# Substitutions in an antibody Fv against a RING-type E3 ubiquitin transferase

The target was a RING-type E3 ubiquitin transferase from Pentapetalae, or possibly one domain of it.

Target sequence: MQQGASDADLNILPKYRFQASKDEEKANIAAGTMVPIETSSGYMANDQILSSEDAECCICLCPYEDGTELHALPCNHHFHSTCIVKWLKMNATCPLCKYNILKGNDQV

Starting Fv, with each chain numbered sequentially: VH: EVQLVQSGAEVKKPGESLKISCKGSGYNSALFWIGWVRQMPGKGLEWMGIIDVVDSESRYSPSFQGQVTISADKSISTAYLQWSSLKASDTAMYYCARYDVERIAFDFWGQGTLVTVSS VL: DIQMTQSPSSLSASVGDRVTITCRASQSVRKRLNWYQQKPGKAPKLLIYAASNLQSGVPSRFSGSGSGTDFTLTISSLQPEDFATYYCQQLLLSPGTFGQGTKVEVK

Co-folded model of the target and the binder:
């Protein structure tokens, strides 16, 4: 049984808003940009460009839409904020690579 | 043991409503979603949508949005697929399958529910 | 939607043959490609997930390879229980589309 994350653990995760690409030529290469909207840890995050194959949440199997809120984990994987918060409360590891957000870089 | 047990075969007339079920057991339903897959006679597999049984949060294929309702009752670990008005073209085998978020795959499948809609 | 095209649509083979089935995606799906086996009247069964990972309980004669757009399922030495229809599926983007299937028949 994996240990779940507390609200305090979740509050330090970087939060972003997805801005979909409006440039049709660029849309096949870059679906949009993750733009930081909150850094509760005092840690500043940079914009992150997402390719079309990266711009989806593996938890709900839905692509990111313009204005959607996202979280990124320290392993650099990203998800819909609502999806990953529910997941981490039950299992504090990244669904994609099993990075444990409670133990930092001591994964594996 | 992981099990997905579906409701029995149905024979219906066009225009009738129908709700079929998929009961999951042997796993923590909070860590998995349930997907619905259609297989028309002699045809391949079609993904219809998925649902988180715990929160009743569902996502649909665009082809099935507005055509069916996917719902759940977490108290009995059951997902449902529902039509308000069946058509003859709804005749198919319907499978439920467990979506494993970590594998990104449907790792266990129900036995299927055959729905026959004939005038 | 991402289109998934399998080749061949059907093939005839004998027990002991090496069987190769291919799957092509209309755009990159990275390694988010699954393979399923379905026998008549039965539910599909997961064989391979993430392009190359063997599901628990699946015999080692099954293997998967590929990434991006081109994927292969290989059965190294066909057994009598392997006559079935095989489907690939991408789960990079919703809807999680399946290939049209490849039927493996007795020669």
């Amino acid at each position: 049984m994996q240990q779940g994350a507390s609200d305090a653990d979740l509050n330090i995760l970087p939060k972003y808003r997805f801005q979909a690409s409006k440039d049709e030529e660029k849309a096949n290469i870059a679906a949009g940009t993750m733009v930081p909207i909150e850094t509760s840890s005092g840690y500043m995050a940079n914009d992150q460009i997402l390719s079309s194959e990266d711009a989806e949440c593996c938890i709900c199997l839905c692509p990111y839409e313009d204005g959607t809120e996202l979280h990124a984990l320290p392993c650099n994987h990203h998800f819909h904020s609502t999806c990953i918060v529910k997941w981490l409360k039950m299992n504090a590891t990244c669904p994609l690579c099993k990075y444990n957000i409670l133990k930092g870089n001591d994964q594996v | 043991e992981v099990q997905l047990v579906q409701s029995g075969a149905e024979v219906k007339k066009p225009g009738e409503s129908l709700k079929i079920s998929c009961k999951g057991s042997g796993y923590n339903s909070a860590l998995f979603w349930i997907g619905w897959v259609r297989q028309m006679p002699g045809k391949g597999l079609e993904w219809m949508g998925i649902i988180d049984v715990v929160d009743s949060e569902s996502r649909y294929s665009p082809s099935f949005q507005g055509q069916v309702t996917i719902s759940a009752d977490k108290s009995i670990s059951t997902a449902y697929l529902q039509w308000s008005s069946l058509k003859a073209s709804d005749t198919a085998m319907y499978y439920c399958a467990r979506y494993d978020v970590e594998r990104i795959a449907f790792d266990f499948w129900g036995q299927g529910t055959l729905v026959t809609v004939s005038s | 939607d991402i289109q998934m095209t399998q080749s061949p649509s059907s093939l005839s083979a004998s027990v002991g043959d090496r069987v190769t089935i291919t799957c092509r995606a209309s755009q990159s799906v990275r390694k988010r490609l699954n393979w399923y086996q379905q026998k008549p009247g039965k539910a599909p069964k997961l064989l391979i997930y993430a392009a190359s990972n063997l599901q628990s309980g699946v015999p080692s004669r099954f293997s998967g390879s590929g990434s991006g757009t081109d994927f292969t399922l290989t059965i190294s030495s066909l057994q009598p229980e392997d006559f079935a229809t095989y489907y690939c599926q991408q789960l990079l983007l919703s809807p999680g589309t399946f290939g049209q299937g490849t039927k493996v028949e007795v020669k």

All structures and binding outcomes described here came from computational prediction and were not measured.

## The heavy chain at Lys86 and Cys58

Trial 1 tested H:Asp52Phe (H: and L: mark the binder's heavy and light chains; target residues have no prefix). Its predicted effect on binding was roughly neutral. In CDR-H2, a salt bridge to Lys86 gave way to packing against the same lysine, while L:Arg30 gained a salt bridge to Glu56. Lysine has a hydrocarbon stem as well as a charged tip, which may explain why either partner served. The starting Fv remained the working design.

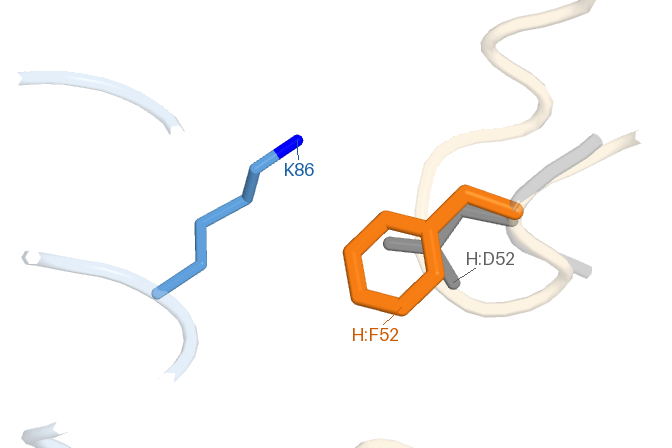
H:Asp52Phe beside Lys86, with the old side chain in gray, the new one in orange and target residues in blue. The close-ups each come from a single predicted structure, whose polar contacts are dashed; the description keeps to bonds found in a majority of the models.

Trial 2 combined H:Ile104Phe, L:Arg30Lys, L:Leu91Ser and L:Ser94Ile. The variant was predicted to engage the target far less strongly than the working design and was discarded. It could not be placed reliably on the target, so only the old contacts were informative. H:Ile104 had grazed Cys58 and Leu96, L:Arg30 had formed salt bridges with Glu53 and Asp54, L:Leu91 had packed against Leu61, and L:Ser94 had hydrogen-bonded to the Leu61 backbone. No single substitution could be blamed.

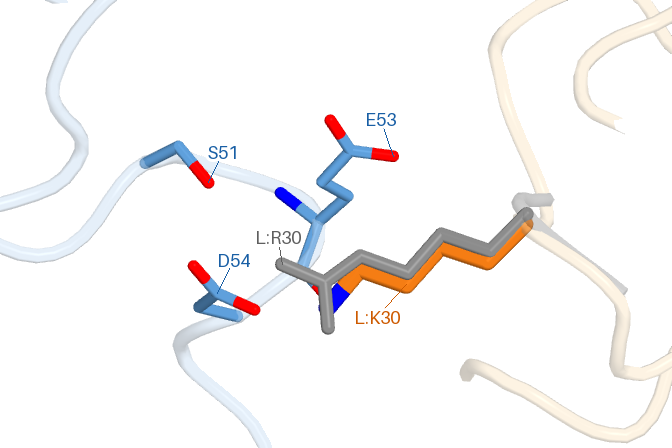
L:Arg30Lys near Ser51, Glu53 and Asp54, with the variant overlaid on the earlier pose.

When trial 3 introduced H:Ile104Leu alone, the prediction was looser binding. This CDR-H3 residue now packed against Cys58 and Leu96, which isoleucine had only brushed, and H:Glu102 gained packing against Lys98. The closer contacts did not explain the decline, and the working design was unchanged.

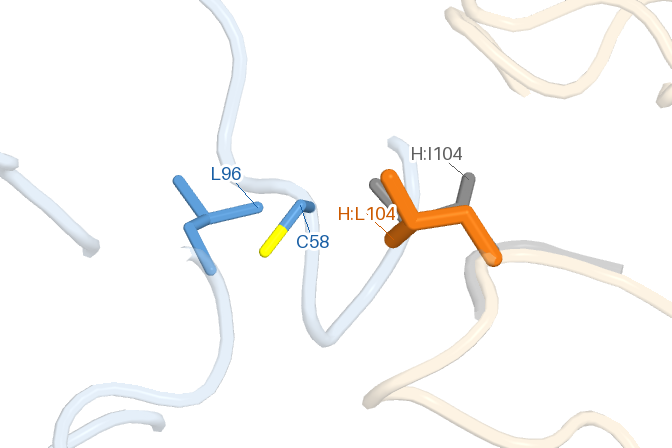
H:Ile104Leu beside Cys58 and Leu96.

## The light-chain loops and the surface around Leu61 and Trp87

With L:Gly96Asn, in trial 4, the target was predicted to be held more tightly. The CDR-L3 glycine had made no consistent target contact, whereas asparagine lightly touched Leu61; H:Glu102 also gained packing against Lys98. So small a contact hardly explained the gain, although replacing a flexible glycine may have steadied the loop. This variant became the working design.

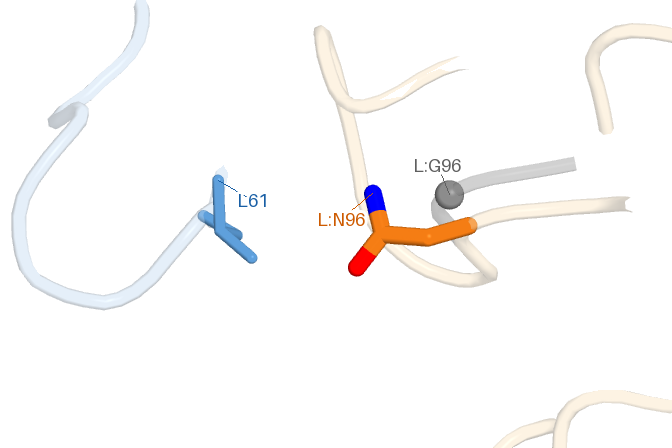
L:Gly96Asn beside Leu61.

The trial 5 variant, carrying H:Leu31Tyr, L:Ser28Tyr, L:Arg32Asn and L:Leu93Val, was expected to bind less tightly than the working design. In CDR-H1, H:Tyr31 packed against Ile59, Trp87 and Met90, where leucine had met Lys86 and Trp87. L:Val93 added Glu56 to an existing contact with Pro63. However, CDR-L1 lost the hydrogen bond from L:Ser28 to Glu53 and the salt bridge from L:Arg32 to Glu56, and H:Tyr99 stopped packing against Ile59. These losses may together have outweighed the new packing, and the set was dropped.

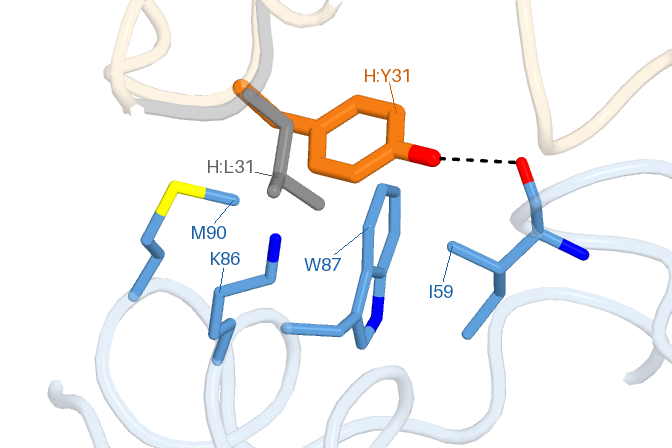
H:Leu31Tyr among Ile59, Lys86, Trp87 and Met90.

Trial 6 brought together H:Leu31Thr, H:Trp33Tyr, H:Ile104Phe and L:Leu91Ala. Their predicted effect was strongly negative, and none was kept. No dependable pose emerged. The original residues had all supplied packing: H:Leu31 against Lys86 and Trp87, H:Trp33 against Ile59 and Cys60, H:Ile104 against Cys58, and L:Leu91 against Leu61. Shrinking several side chains while enlarging another plausibly spoiled the fit to this largely nonpolar surface.

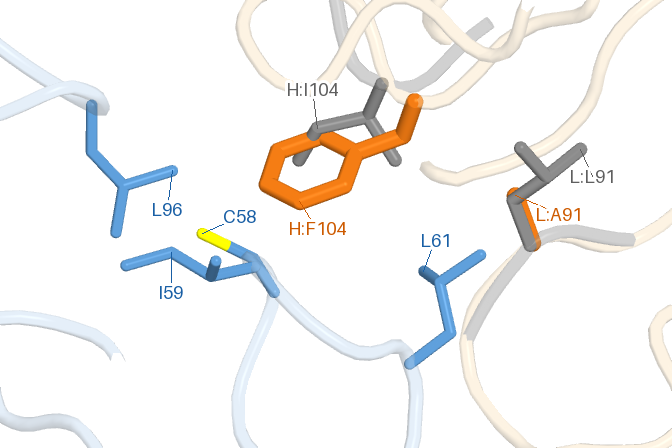
H:Ile104Phe and L:Leu91Ala near Cys58, Ile59, Leu61 and Leu96, with the variant overlaid on the earlier pose.

Trial 7 combined H:Leu31Met, H:Asp52Phe, H:Glu57Asp and H:Ile104Leu. The variant was predicted to engage the target more strongly and became the working design. H:Phe52 traded the aspartate's salt bridge for packing against Lys86 and Met90, while H:Asp57 formed a salt bridge to Lys86, which glutamate had barely reached. H:Met31 retained contact with Trp87 but not Lys86, and H:Leu104 kept the contact with Cys58.

Elsewhere, H:Trp33 gained Trp87 and Met90 as partners and framework residue H:Trp47 met Leu61, although the L:Ser28 hydrogen bond and L:Arg32 salt bridge disappeared. Giving Lys86 both an aromatic neighbour and a new charged partner may have helped, but the credit belonged to the set: tested singly on the starting Fv, H:Asp52Phe had been about neutral and H:Ile104Leu unfavorable.

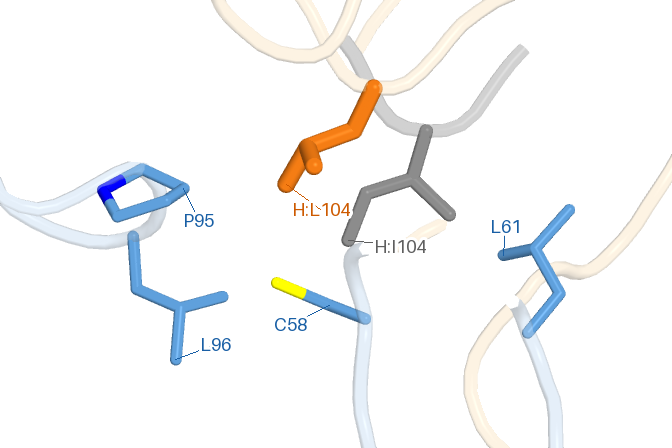
H:Ile104Leu near Cys58, Leu61, Pro95 and Leu96.

## The Cys58–Pro63 loop and the Lys86 helix

When trial 8 introduced H:Tyr99Ala, H:Leu104His, L:Leu93Ala and L:Ser94Gly, the prediction was much looser binding. The variant had no trustworthy pose and was set aside. In CDR-H3, H:Tyr99 had hydrogen-bonded to the Cys58 backbone and packed against Ile59 and Leu61, while H:Leu104 had rested on Cys58. In CDR-L3, L:Leu93 had packed against Ser52, Glu53 and Glu56, and L:Ser94 had hydrogen-bonded to Glu56 and Leu61. Both chains probably lost purchase on the same target loop.

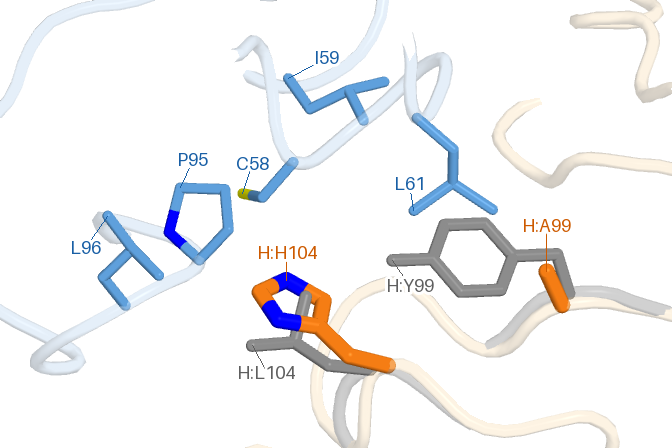
H:Leu104His and H:Tyr99Ala near Cys58, Ile59, Leu61, Pro95 and Leu96, with the variant overlaid on the earlier pose.

With H:Phe52Trp, in trial 9, the target was predicted to be held about equally tightly. The larger ring still packed against Lys86 but no longer against Met90. H:Trp33 exchanged Trp87 and Met90 for Cys60, and H:Glu102 replaced its backbone hydrogen bond to Lys98 with a salt bridge. The extra bulk apparently rearranged contacts without net benefit, so phenylalanine stayed.

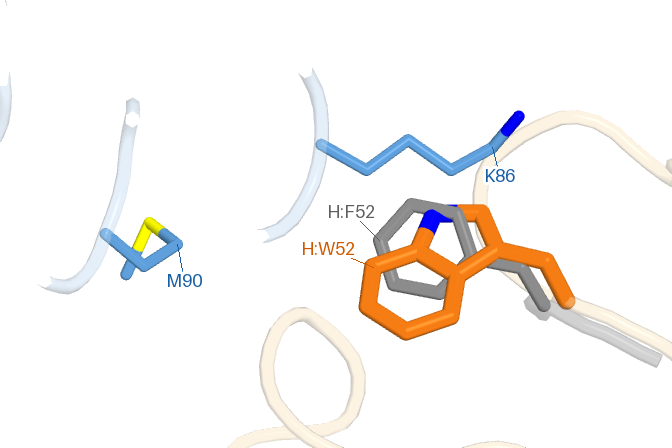
H:Phe52Trp beside Lys86 and Met90.

The H:Tyr99Leu variant of trial 10 was expected to bind far less tightly than the working design and was not kept. Its position on the target was unresolved. Leucine preserved hydrophobic character but lacked the ring and hydroxyl of tyrosine, which had packed against Ile59 and Leu61 and bonded to the Cys58 backbone. A nonpolar side chain alone seemed insufficient here.

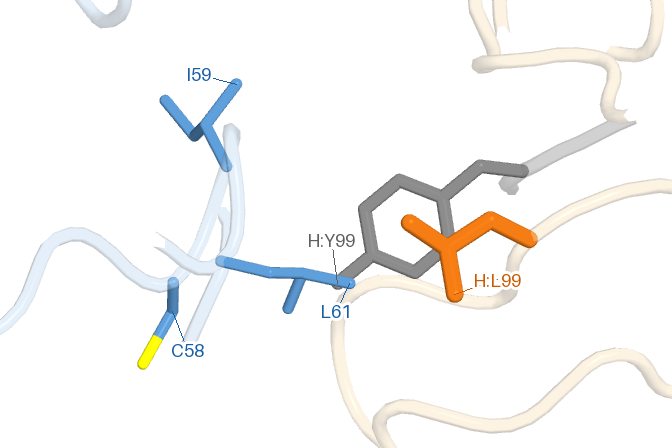
H:Tyr99Leu near Cys58, Ile59 and Leu61.

Trial 11 tested H:Arg59Ser, H:Val101Ile, L:Arg32Tyr and L:Leu91Gln together. Their predicted effect was strongly negative, and the working design stood. No credible complex was obtained. In CDR-H2, H:Arg59 had lain along Cys60 and Cys62 and hydrogen-bonded to His80 and Thr82, a span too long for serine. H:Val101 had nestled against Ile59, Trp87 and Pro95, L:Leu91 had packed against Leu61, and L:Arg32 had made only glancing contacts. Lost reach, crowding or added polarity could each have contributed.

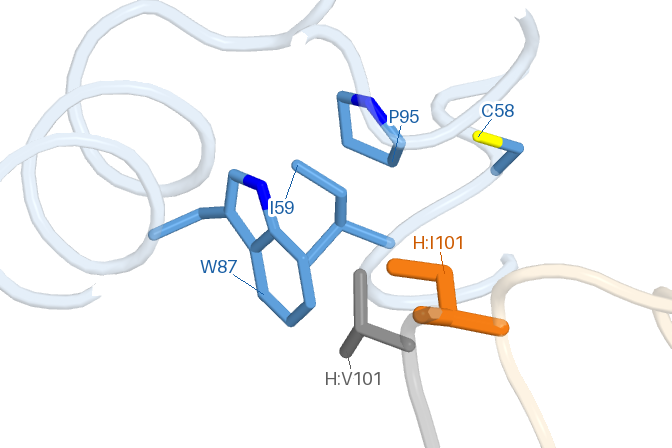
H:Val101Ile among Cys58, Ile59, Trp87 and Pro95.

Trial 12 combined H:Ala30Leu, H:Arg59Asp, L:Ser94Gln and L:Asn96Tyr. The variant was predicted to engage the target far less strongly and was rejected. Again the pose was uncertain. Aspartate shortened H:Arg59 and reversed its charge, while glutamine lengthened L:Ser94, which had sat against Cys62 and Pro63. H:Ala30 and L:Asn96 had only skimmed Met90 and Leu61, respectively, but their larger replacements may have lacked room. The individual effects could not be separated.

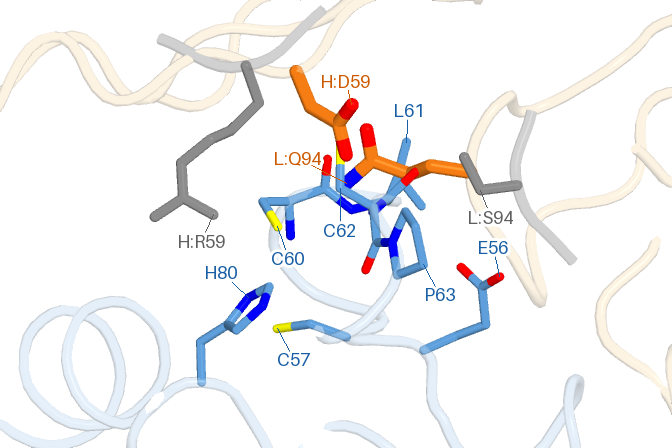
L:Ser94Gln and H:Arg59Asp near Glu56, Cys60, Leu61, Cys62, Pro63 and His80, with the variant overlaid on the earlier pose.

When trial 13 introduced H:Tyr99Asn, the prediction was much looser binding, so tyrosine was retained. The variant found no reliable pose. Asparagine could form hydrogen bonds, but was probably too short and polar to reach the Cys58 backbone while covering Ile59 and Leu61. Together with trial 10, this suggested that the site needed tyrosine's combination of length, ring surface and polar tip.

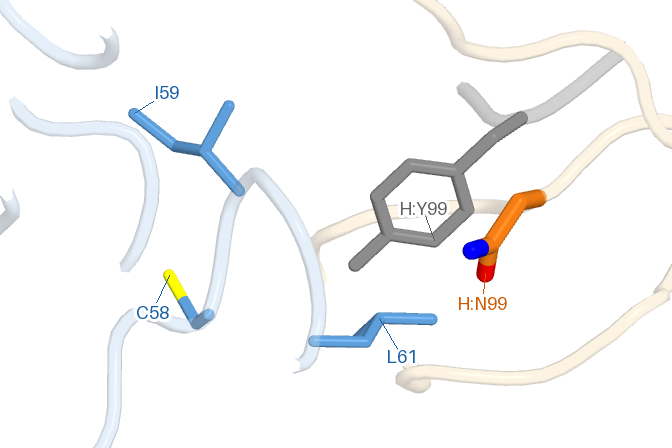
H:Tyr99Asn near Cys58, Ile59 and Leu61.

With H:Asp55Asn, in trial 14, the target was predicted to be held far more weakly. The CDR-H2 aspartate had formed a salt bridge with Lys86, and the variant could not be positioned with confidence. Because asparagine is nearly the same size but neutral, the lost charge was the likely cause, even with H:Asp57 still present. Aspartate was kept.

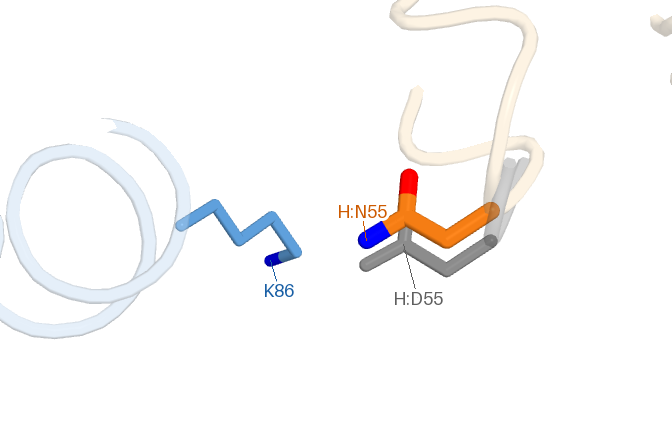
H:Asp55Asn beside Lys86.

## CDR-L3 beside Leu61

The L:Leu91Val variant of trial 15 was expected to bind less tightly than the working design and was not adopted. Leucine had packed against Leu61, which the shorter valine scarcely reached. H:Trp33 also lost Trp87 and Met90, and H:Glu102 swapped its backbone hydrogen bond to Lys98 for a salt bridge. Reduced bulk in CDR-L3 may have let the wider interface shift.

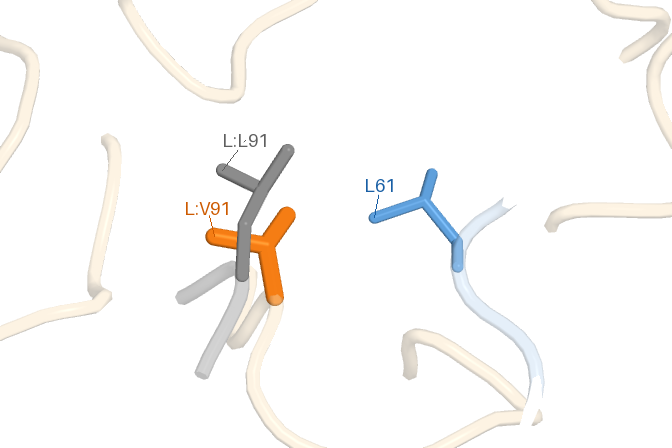
L:Leu91Val beside Leu61.

Trial 16 combined H:Ala30Gly, L:Leu91His, L:Leu92Ile and L:Ser94Pro. Their predicted effect was strongly negative, and all were discarded. L:Pro94 packed against Glu56, Cys62 and Pro63 but lost the serine's hydrogen bonds to Glu56 and Leu61, consistent with proline having neither a backbone NH nor a hydroxyl. L:His91 only grazed Glu56 and Leu61, H:Gly30 lost the faint Met90 contact, and L:Ile92 still packed against Glu53. L:Leu93 lost Glu56, while L:Arg32 regained its salt bridge there. The missing hydrogen bonds were a plausible cause, though not an isolated one.

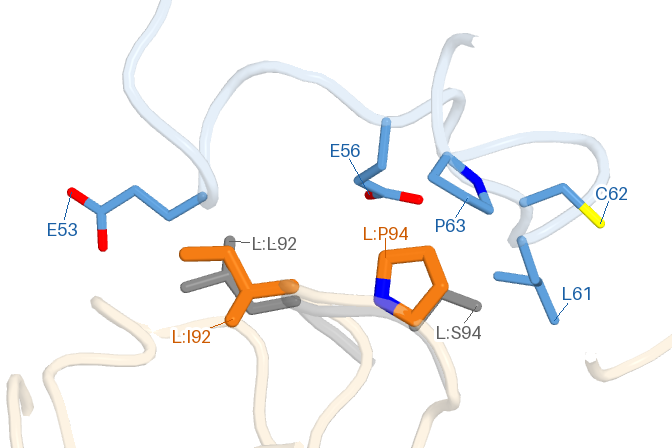
L:Ser94Pro and L:Leu92Ile near Glu53, Glu56, Leu61, Cys62 and Pro63.

In trial 17, the L:Leu91Tyr variant was predicted to engage the target more strongly and became the working design. Tyrosine touched Leu61 only lightly, much as valine had, so that contact did not explain the gain. H:Leu104, however, now packed against Pro95. The large ring may have acted indirectly by supporting the neighbouring CDR-H3.

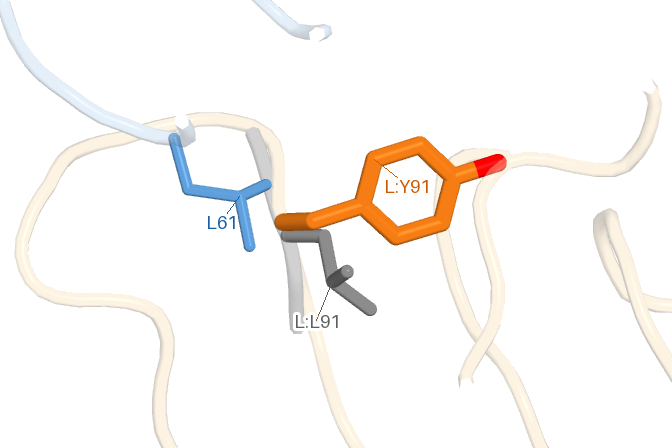
L:Leu91Tyr beside Leu61.

## The complex and the target's preferences

The best design overall carried H:Leu31Met, H:Asp52Phe, H:Glu57Asp, H:Ile104Leu, L:Leu91Tyr and L:Gly96Asn. It was predicted to bind far better than the starting Fv, with a confidently modelled interface.

Final Fv: VH: EVQLVQSGAEVKKPGESLKISCKGSGYNSAMFWIGWVRQMPGKGLEWMGIIFVVDSDSRYSPSFQGQVTISADKSISTAYLQWSSLKASDTAMYYCARYDVERLAFDFWGQGTLVTVSS VL: DIQMTQSPSSLSASVGDRVTITCRASQSVRKRLNWYQQKPGKAPKLLIYAASNLQSGVPSRFSGSGSGTDFTLTISSLQPEDFATYYCQQYLLSPNTFGQGTKVEVK

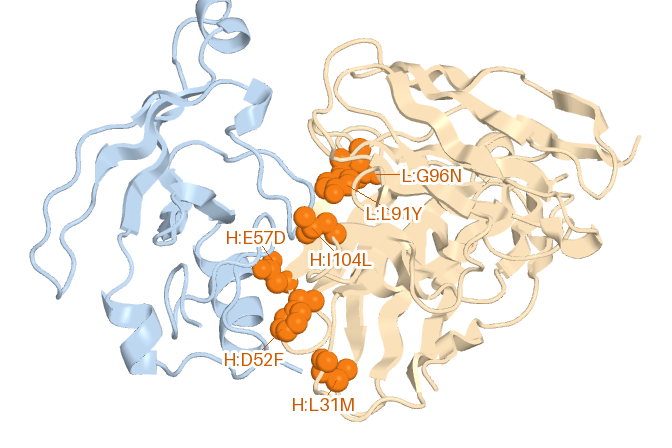
The whole final complex, with the target in pale blue, the binder in pale orange and side chains differing from the start as orange spheres.

The predictions favored hydrophobic cover over the Cys58–Pro63 loop and the adjacent Trp87, Met90, Pro95 and Leu96, supplied by H:Trp33, H:Trp47, H:Ile50, H:Val101, H:Leu104 and H:Phe106. Within this patch, the clearest requirement was tyrosine at H:99, which joined packing to a hydrogen bond with the Cys58 backbone.

At Lys86, they favored a negative charge at H:55, accompanied in the best design by H:Asp57 and an aromatic ring at H:52, where phenylalanine and tryptophan performed similarly. In CDR-L3, they preferred tyrosine to leucine or valine at L:91, and asparagine to glycine at L:96. The long H:Arg59 reaching His80 and Thr82, the small hydrogen-bonding L:Ser94, and the positive L:Arg30 facing Asp54 also appeared worth preserving, although each was changed only in combination.

The changes most clearly disfavored were neutralizing H:Asp55, replacing H:Tyr99 with a smaller polar or aliphatic residue, and shortening L:91. Added packing alone was an unreliable guide, since H:Ile104Leu made closer contacts yet weakened predicted binding when tested by itself.